# Mutating an antibody Fv against a Pseudonocardia FAS1-like dehydratase domain

The starting design was a 220-residue antibody Fv, modelled against a FAS1-like dehydratase domain-containing protein from Pseudonocardia.

Target sequence: MRVGPTFASRLAPVSDPYEVGREAIRAFAAAVGEPDPVYRDPDAARAQGHPDVIAPPTFVVSLTMRSEVQAAADAFGDIDIADVLHRDQSVVYSRPVRAGDRLVVTSGVSSREVDGRRLLALESDVRTTDGEHVCTTNSAVVYSGPVTR

Starting design: VH: DVQLQESGPSLVKPSQTLSLTCSVTGDSIRYRKNSWIRKFPGNRLEYMGFVAQNDRTNYNPSLKSRISITRDTSKNQYYLDLNSVTTEDTATYYCANLLNGYWGQGTLVTVSA VL: DIVLTQSPATLSVTPGNSVSLSCRASQSIDFVLHWYQQKSHESPRLLIKYADELLSGIPSRFSGSGSGTDFTLSINSVETEDFGMYFCQQSFQYPYTFGGGTKLEIK

Predicted structure:
């Protein structure tokens, strides 16, 4: 769920580029139990029309979550993930993440209080360093922790 | 320059209440998770709990109803009370703000008859 | 509770060599893993937060990596001041827990 236009005024600086390697993809796929050869065998990925191995859809989540934590910390002070009570997330891909990508993330955050809870709306834009859009994530978070703002 | 300092008794008898104070300078405790951690002989660390904004607390279930952590923002201090101690509570006790990496120097508390 | 298992329990190294210390979580904690150093008679010192973010003032020979359940602290070219205990700690969910520690000692 997207929180209104105030979201755009809270954008964090663009992250340092993250280089996506085949080994990072393979390690992630193994850790989450994804056996599909497109995640580890370039020939299998090319047979399905991809330039190189692709990452499983959730691969990007740790990258965007790191950027979102930084954006929230800049806006509201220290944020403690243990105080997240609920998190809903959606991801819209223009294309899969693939080996060879150099990714940058820009994240924005807004909050409001409803019934004594703090609701955070986080949006992350994931692009290559050349400006190609890869995916956009939106997160709605119920947060119970202290904030300084 | 943030400093945390523990104070309190170094010797407590079994069945008594262990009471410690954390005095904080250079930062306000008002908006922090004001934590207590202890280190047992043999280097095992245990997170005991915190007191935070609006006096919200969270305690390690291993300590059940024996623990109480309170604060006084006007003195910029927070406190640990651990009831009904036994020799197994012998440890070095630290106050800390884990997210920011600030720790007190620690105080050894021995529980002995 | 989330159990953090550190290995090895003791690691002997000659200064100048590089080492890696392991921390494994009993369930995924994403990137929410922190590393501490504790020397004798000192309080713990936070080295790395969120798996790989080096705190200001910590020498660049320290680095962290990993996500999910497997995490590594690396020290490139160990110096004599680096000997001591190293603990991992998770703040992914309550209660926070620490690993059992790795003692880094001179070979």
């Amino acid at each position: 769920m997207r929180v209104g236009p105030t979201f755009a005024s809270r954008l964090a600086p663009v992250s340092d580029p993250y280089e996506v390697g085949r080994e990072a993809i393979r390690a992630f796929a193994a850790a989450v139990g994804e056996p599909d050869p497109v995640y580890r065998d370039p020939d299998a990925a090319r047979a399905q029309g991809h330039p190189d191995v692709i990452a499983p859809p959730t691969f990007v989540v740790s990258l965007t979550m790191r950027s979102e934590v930084q954006a929230a910390a800049d806006a509201f002070g220290d944020i403690d993930i243990a105080d997240v009570l609920h998190r809903d997330q959606s991801v819209v891909y223009s294309r899969p993440v693939r080996a060879g990508d150099r990714l940058v993330v820009t994240s924005g955050v807004s909050s409001r209080e409803v019934d004594g809870r703090r609701l955070l709306a986080l949006e992350s834009d994931v692009r290559t360093t050349d400006g190609e859009h890869v995916c956009t994530t939106n997160s709605a978070v119920v947060y119970s922790g202290p904030v300084t703002r | 320059d943030v400093q945390l300092q523990e104070s309190g008794p170094s010797l407590v008898k079994p069945s008594q209440t262990l009471s410690l104070t954390c005095s904080v300078t250079g930062d306000s405790i008002r908006y922090r998770k004001n934590s207590w951690i202890r280190k047992f002989p043999g280097n095992r660390l245990e997170y005991m709990g915190f007191v935070a904004q609006n006096d919200r607390t969270n305690y390690n279930p291993s300590l059940k109803s024996r623990i109480s952590i309170t604060r006084d923002t006007s003195k910029n201090q927070y406190y640990l009370d651990l009831n009904s101690v036994t020799t197994e509570d012998t440890a070095t006790y630290y106050c800390a703000n884990l997210l920011n990496g600030y720790w007190g120097q620690g105080t050894l508390v021995t529980v002995s008859a | 509770d989330i159990v953090l298992t550190q290995s090895p329990a003791t690691l002997s190294v000659t200064p100048g060599n590089s080492v890696s210390l392991s921390c494994r979580a009993s369930q995924s904690i994403d990137f929410v893993l922190h590393w501490y150093q504790q020397k004798s008679h000192e309080s713990p010192r936070l080295l790395i937060k969120y798996a790989d973010e080096l705190l200001s003032g910590i020498p660049s020979r320290f680095s962290g990596s990993g996500s999910g359940t497997d995490f590594t602290l690396s020290i490139n070219s160990v110096e004599t001041e680096d000997f001591g205990m190293y603990f991992c700690q998770q703040s992914f969910q309550y209660p926070y827990t620490f690993g059992g520690g790795t003692k880094l000692e001179i070979k």

However plausible they look, all the structures and binding effects here were computed, and none was measured. Numbering is sequential along each chain.

The Fv sat across two kinds of surface. On an acidic stretch, heavy-chain Arg32 formed a salt bridge with target Asp78, heavy-chain Lys33 with target Asp80 and Asp83, and heavy-chain Arg56 with target Asp83. Light-chain Tyr94 and Tyr96 added hydrogen bonds there. On a neighbouring helical patch, light-chain Phe31 lay against target Met65, Arg66 and Ile81. Each mutant was compared with the parent sequence, meaning the best design up to that point.

## Heavy-chain Gln53 to Tyr

In this Fv, heavy-chain Gln53 to Tyr was predicted to be very detrimental to binding. The glutamine, in CDR-H2, had rested on target Pro146. A bulky ring may have been hard to fit in these surroundings, but the mutant could not be placed reliably enough to tell, and it was dropped.

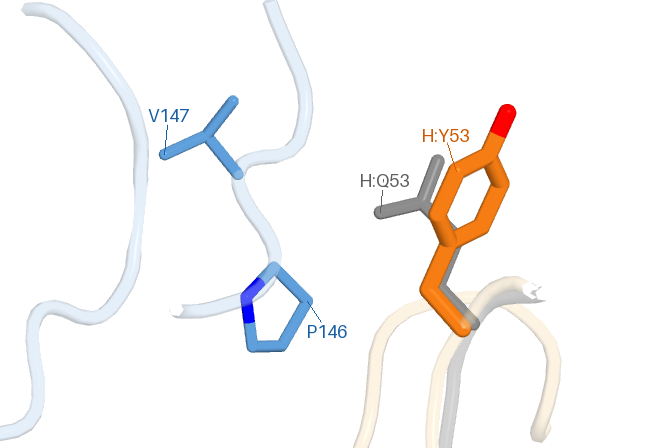
Heavy-chain Gln53 to Tyr, overlaid on the earlier pose near target Pro146 and Val147, with the old side chain gray, the new one orange and target residues blue. These views use one predicted model apiece and draw its polar contacts as dashes; the text follows the consensus of the predictions, so the two can differ.

## Heavy-chain Leu99 to Thr; light-chain Asp52 to Leu, Ser91 to Gly and Tyr96 to Asn

Next to the parent sequence, this quadruple mutant was expected to bind far worse, and it was discarded. Heavy-chain Leu99 and light-chain Tyr96 had both contacted target Asp80, light-chain Asp52 had paired with target Arg66, and light-chain Ser91 had only grazed the surface. With no dependable pose, no single mutation could be blamed.

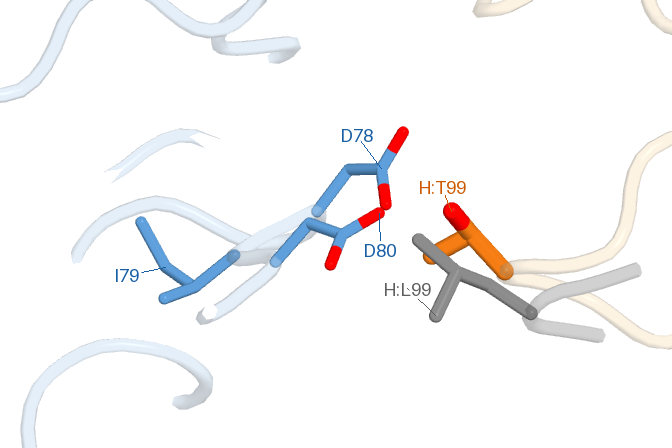
Heavy-chain Leu99 to Thr beside target Asp78, Ile79 and Asp80.

## Light-chain Asp30 to Phe

Light-chain Asp30 to Phe sent predicted affinity up. The aspartate in CDR-L1 had hardly reached target Met65, whereas the phenylalanine settled against both Ser62 and Met65 of that helix. Aromatic rings pair well with methionine, so the gain plausibly came from covering nonpolar surface that a carboxylate suited poorly. This mutant became the parent sequence.

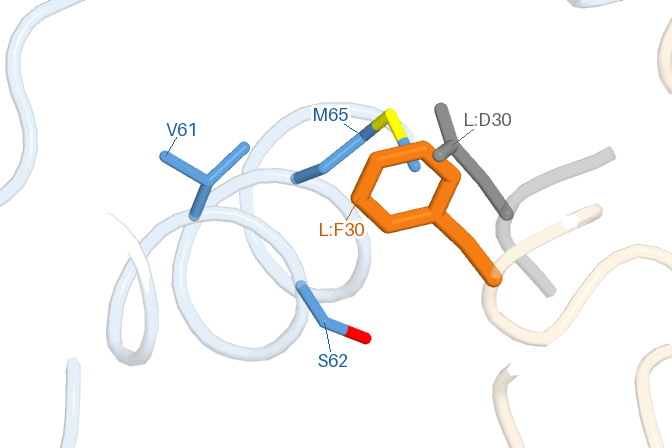
Light-chain Asp30 to Phe with target Val61, Ser62 and Met65.

## Heavy-chain Asn100 to Tyr

Modelled binding after heavy-chain Asn100 to Tyr was essentially unchanged. This CDR-H3 position gave up a hydrogen bond to target Asp78, and the ring merely brushed target Asp78 and Thr148. That suggested the hydrogen bond had been worth little. The asparagine stayed.

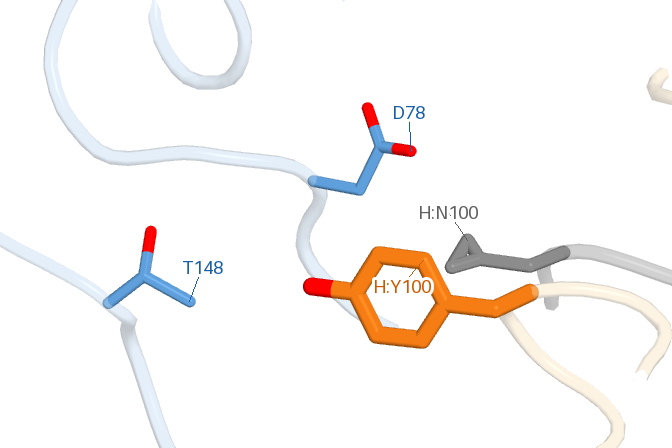
Heavy-chain Asn100 to Tyr near target Asp78 and Thr148.

## Heavy-chain Lys33 to Met

Predicted affinity after heavy-chain Lys33 to Met stood far below that of the parent sequence. The CDR-H1 lysine had bridged target Asp80 and Asp83 while leaning on target Pro146, and the mutant had no trustworthy pose. Methionine has a similar length but no charge, so the positive charge was probably what mattered. The lysine was kept.

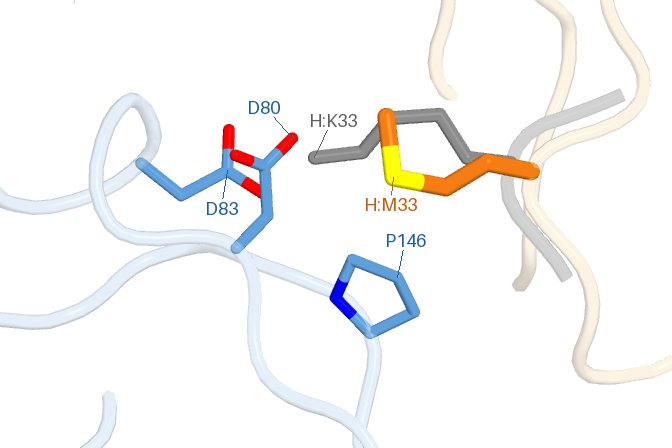
Heavy-chain Lys33 to Met among target Asp80, Asp83 and Pro146.

## Light-chain Tyr94 to Val

Light-chain Tyr94 to Val was predicted to harm binding severely and was not kept. The CDR-L3 tyrosine had covered target Ala82 and hydrogen-bonded to target Asp83. The mutant's placement was uncertain, but valine lacks both the reach and the hydroxyl, which could explain the loss.

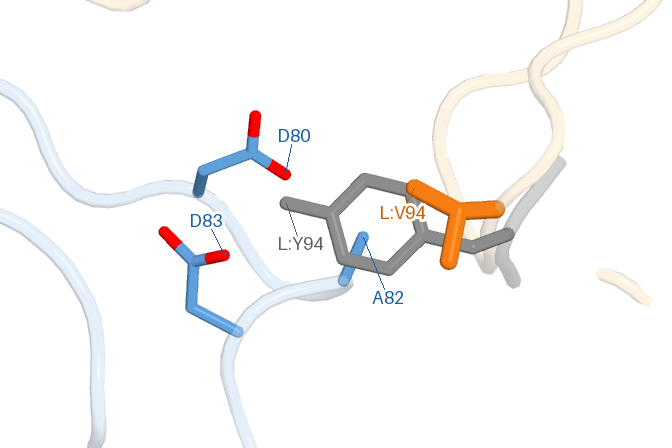
Light-chain Tyr94 to Val with target Asp80, Ala82 and Asp83.

## Heavy-chain Leu99 to Ile; light-chain Phe92 to Leu

Compared with the parent sequence, this double mutant was expected to bind about equally well. Heavy-chain Ile99 pressed against target Asp78, which the leucine had only skimmed, while light-chain Leu92 loosened the phenylalanine's contact with target Ile81. The effects may have cancelled or both been small, and neither mutation was carried forward.

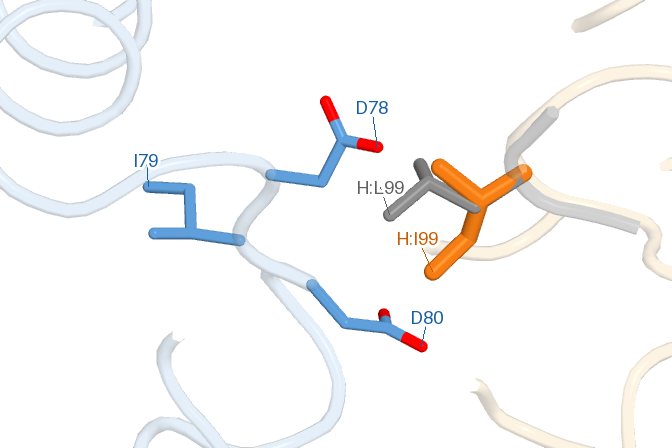
Heavy-chain Leu99 to Ile alongside target Asp78, Ile79 and Asp80.

## Light-chain Tyr94 to Thr

Light-chain Tyr94 to Thr sent predicted affinity sharply down and left no convincing pose. Threonine offers a hydroxyl, yet it fared much like valine. The contacts with target Ala82 and Asp83 therefore seemed to need the length and flat face of the tyrosine, which was retained.

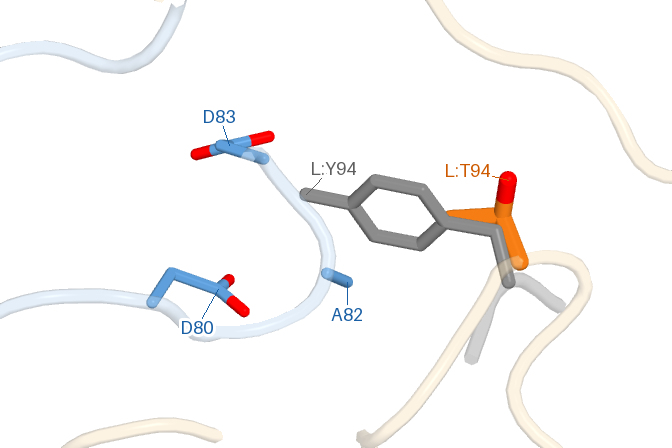
Light-chain Tyr94 to Thr with target Asp80, Ala82 and Asp83.

## Light-chain Phe31 to Gln

Computed binding after light-chain Phe31 to Gln was greatly reduced, so the parent sequence stood. The CDR-L1 ring had nestled among target Met65, Arg66, Val69 and Ile81. A flexible polar amide was probably a poor replacement on this largely hydrophobic patch, although no reliable pose emerged to confirm it.

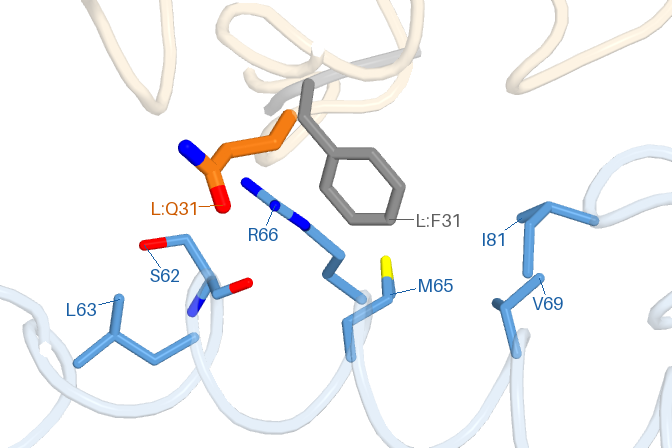
Light-chain Phe31 to Gln amid target Met65, Arg66, Val69 and Ile81.

## Heavy-chain Arg32 to Ser; light-chain Tyr96 to Lys

Predicted affinity after these two mutations stood above that of the parent sequence, and both were carried forward. In CDR-L3, light-chain Lys96 replaced a hydrogen bond to target Asp80 with a salt bridge. Heavy-chain Arg32 had by then only grazed target Asp78 and Thr148, and the serine made no lasting contact.

Elsewhere, light-chain Ser91 gained a backbone-to-backbone hydrogen bond with target Ala82, light-chain Tyr94 a hydrogen bond to target Asp80, and heavy-chain Tyr31 a contact with target Thr148. The new charge pair was the likeliest explanation, but neither mutation was tried alone.

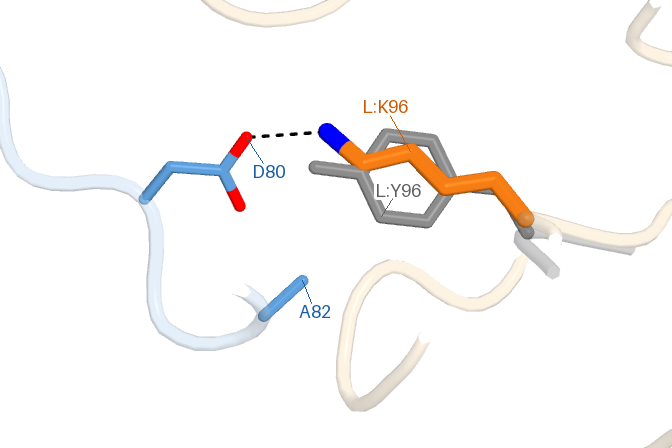
Light-chain Tyr96 to Lys near target Asp80 and Ala82.

## Heavy-chain Arg56 to Lys; light-chain Asp52 to Glu

This charge-preserving pair was predicted to be neutral for binding and was not adopted. Heavy-chain position 56 traded its salt bridge with target Asp83 for a hydrogen bond to the backbone of target Ser144. Light-chain Glu52 kept the salt bridge with target Arg66 and added some packing there. These exchanges apparently amounted to little overall.

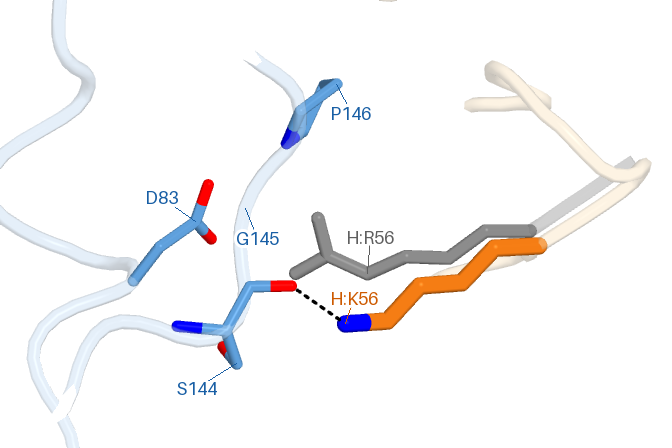
Heavy-chain Arg56 to Lys with target Asp83, Ser144, Gly145 and Pro146.

## Heavy-chain Asn100 to Lys

Beside the parent sequence, the heavy-chain Asn100 to Lys mutant was expected to bind about as well. The asparagine no longer had a stable contact, and the lysine formed a salt bridge with target Asp78. However, the recently gained hydrogen bonds of light-chain Ser91 and Tyr94 disappeared, perhaps offsetting the benefit. The parent sequence did not change.

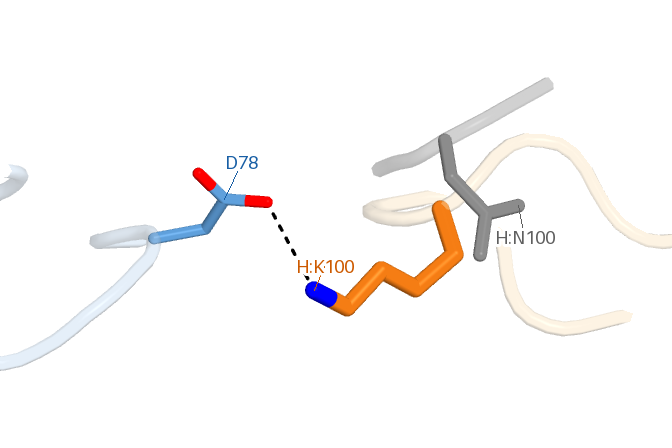
Heavy-chain Asn100 to Lys next to target Asp78.

## Heavy-chain Gln53 to Trp

Heavy-chain Gln53 to Trp moved predicted affinity down and was dropped. Tryptophan rested on target Pro146 as glutamine had, but the salt bridge between heavy-chain Arg56 and target Asp83 was lost. The large ring may have disturbed CDR-H2 without finding a new partner.

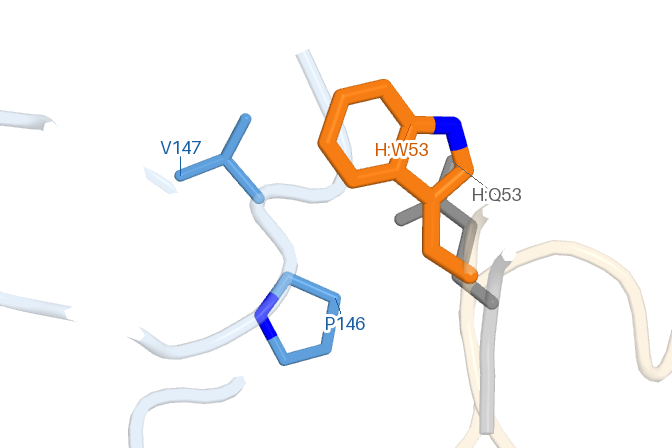
Heavy-chain Gln53 to Trp by target Pro146 and Val147.

## Light-chain Phe92 to Leu

Modelled binding after light-chain Phe92 to Leu alone was about the same. The smaller side chain again drew back from target Ile81, while several heavy-chain contacts were reshuffled. This CDR-L3 ring thus appeared dispensable, though it remained in the parent sequence.

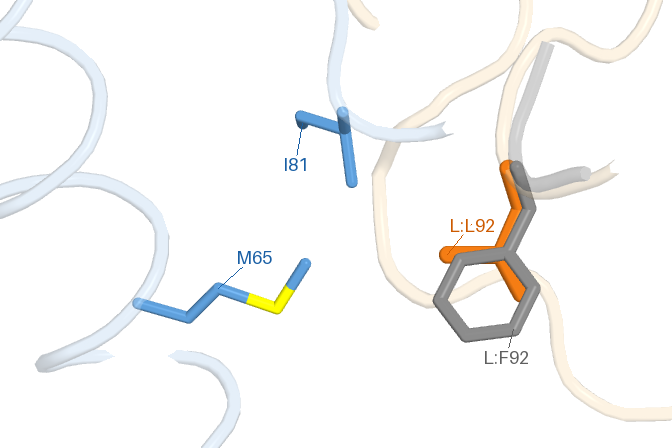
Light-chain Phe92 to Leu near target Met65 and Ile81.

## Heavy-chain Leu99 to Gly; light-chain Phe31 to Leu

Predicted affinity after this pair fell far below that of the parent sequence, and both were discarded. Heavy-chain Leu99 had lain against target Asp80, and light-chain Phe31 against target Met65, Arg66 and Ile81. The mutant could not be positioned with confidence. Glycine may have loosened CDR-H3, leucine may have underfilled the helical patch, or both.

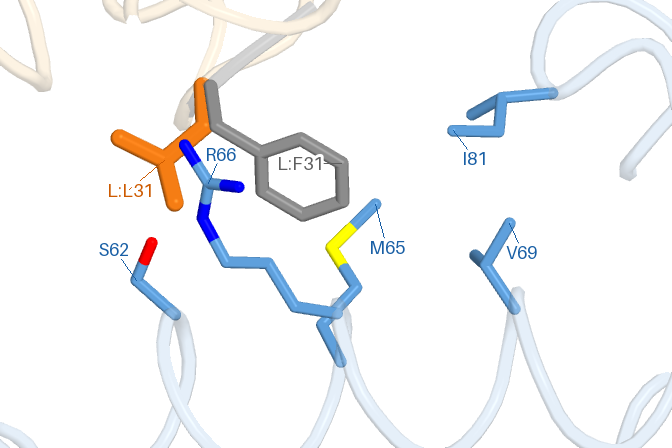
Light-chain Phe31 to Leu, overlaid on the earlier pose, with target Met65, Arg66, Val69 and Ile81.

## Heavy-chain Tyr31 to Arg and Arg56 to Pro; light-chain Phe31 to Asn and Val32 to Tyr

Together, these four mutations were predicted to be highly detrimental to binding, and none was kept. Light-chain Asn31 retained only a glancing contact with target Arg66, although light-chain Tyr32 reached target Met65 as well as Ile81. Heavy-chain Pro56 lost the salt bridge to target Asp83, and heavy-chain Arg31 scarcely met target Thr148. Light-chain Tyr50 and Asp52 also lost their bonds to target Arg66, so the damage was too widespread to pin on one mutation.

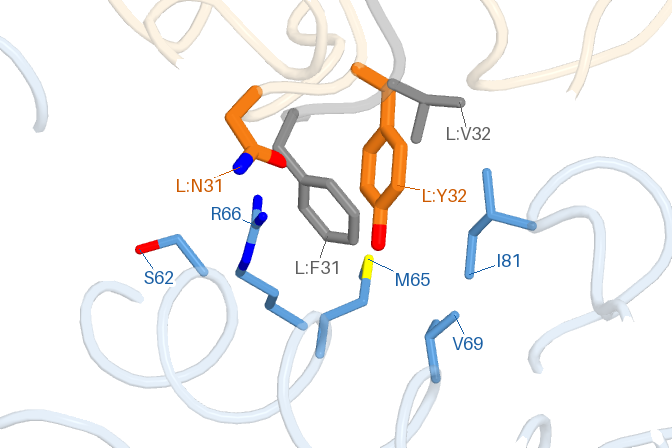
Light-chain Phe31 to Asn and Val32 to Tyr with target Met65, Arg66, Val69 and Ile81.

## Heavy-chain Ala52 to Asp, Gln53 to Tyr and Asn100 to Lys; light-chain Asp52 to Asn

Next to the parent sequence, this quadruple mutant was expected to bind better, and all four mutations were kept. Heavy-chain Lys100 formed a salt bridge with target Asp78. Heavy-chain Asp52, unlike the alanine, reached target Pro146, which heavy-chain Tyr53 now only brushed. Light-chain Asn52 held target Arg66 through a hydrogen bond in place of a salt bridge.

The contacts did not fully explain the gain, since heavy-chain Asp52 also sat near the like-charged target Asp83. As single mutations in earlier tests, heavy-chain Tyr53 had been far worse and Lys100 neutral, so their effects probably depended on the surrounding sequence.

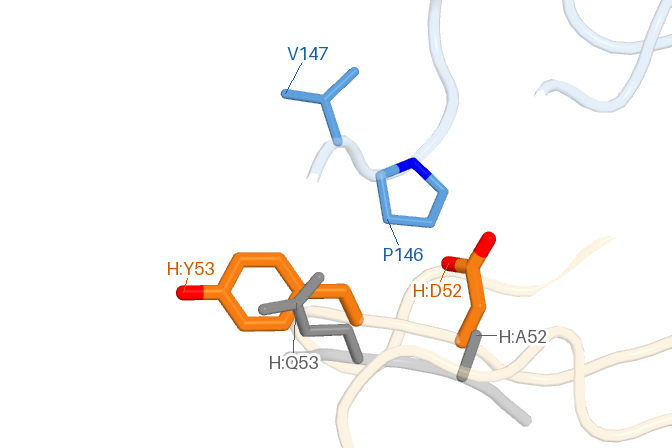
Heavy-chain Gln53 to Tyr and Ala52 to Asp near target Pro146 and Val147.

## The final design and what this target wants

That last mutant was the best overall, with predicted binding far better than at the start. It carried heavy-chain Ser32, Asp52, Tyr53 and Lys100, plus light-chain Phe30, Asn52 and Lys96, and its interface was modelled with confidence.

Final design: VH: DVQLQESGPSLVKPSQTLSLTCSVTGDSIRYSKNSWIRKFPGNRLEYMGFVDYNDRTNYNPSLKSRISITRDTSKNQYYLDLNSVTTEDTATYYCANLLKGYWGQGTLVTVSA VL: DIVLTQSPATLSVTPGNSVSLSCRASQSIFFVLHWYQQKSHESPRLLIKYANELLSGIPSRFSGSGSGTDFTLSINSVETEDFGMYFCQQSFQYPKTFGGGTKLEIK

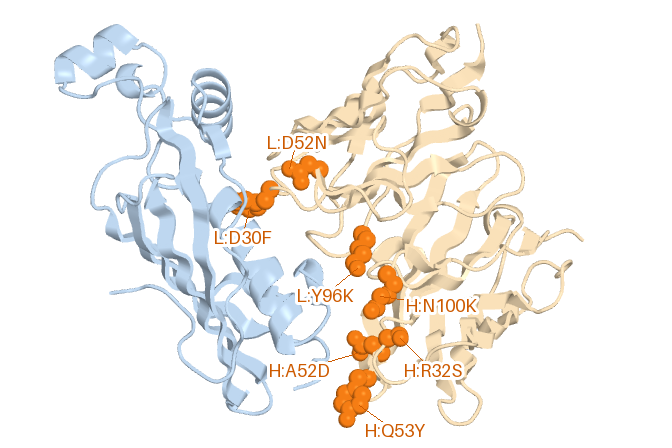
The whole final complex, with the target pale blue, the binder pale orange and side chains that differ from the start as orange spheres.

The predictions favored positive charge facing the target's acidic stretch: heavy-chain Lys33 between Asp80 and Asp83, light-chain Lys96 on Asp80 and, less decisively, heavy-chain Lys100 on Asp78. They also favored light-chain aromatics, with Phe30 on target Ser62 and Met65, Phe31 on the patch around target Met65 and Ile81, and Tyr94 across target Ala82 and Asp83. Target Arg66 ended up with polar partners in light-chain Tyr50, Asn52 and Glu53.

They disfavored removing the charge of heavy-chain Lys33 or replacing the rings of light-chain Phe31 and Tyr94 with smaller side chains. A large aromatic at heavy-chain position 53 was unfavorable when introduced alone. Light-chain position 92 and heavy-chain position 100 were more forgiving, and an extra salt bridge was not enough to improve predicted binding when other contacts gave way.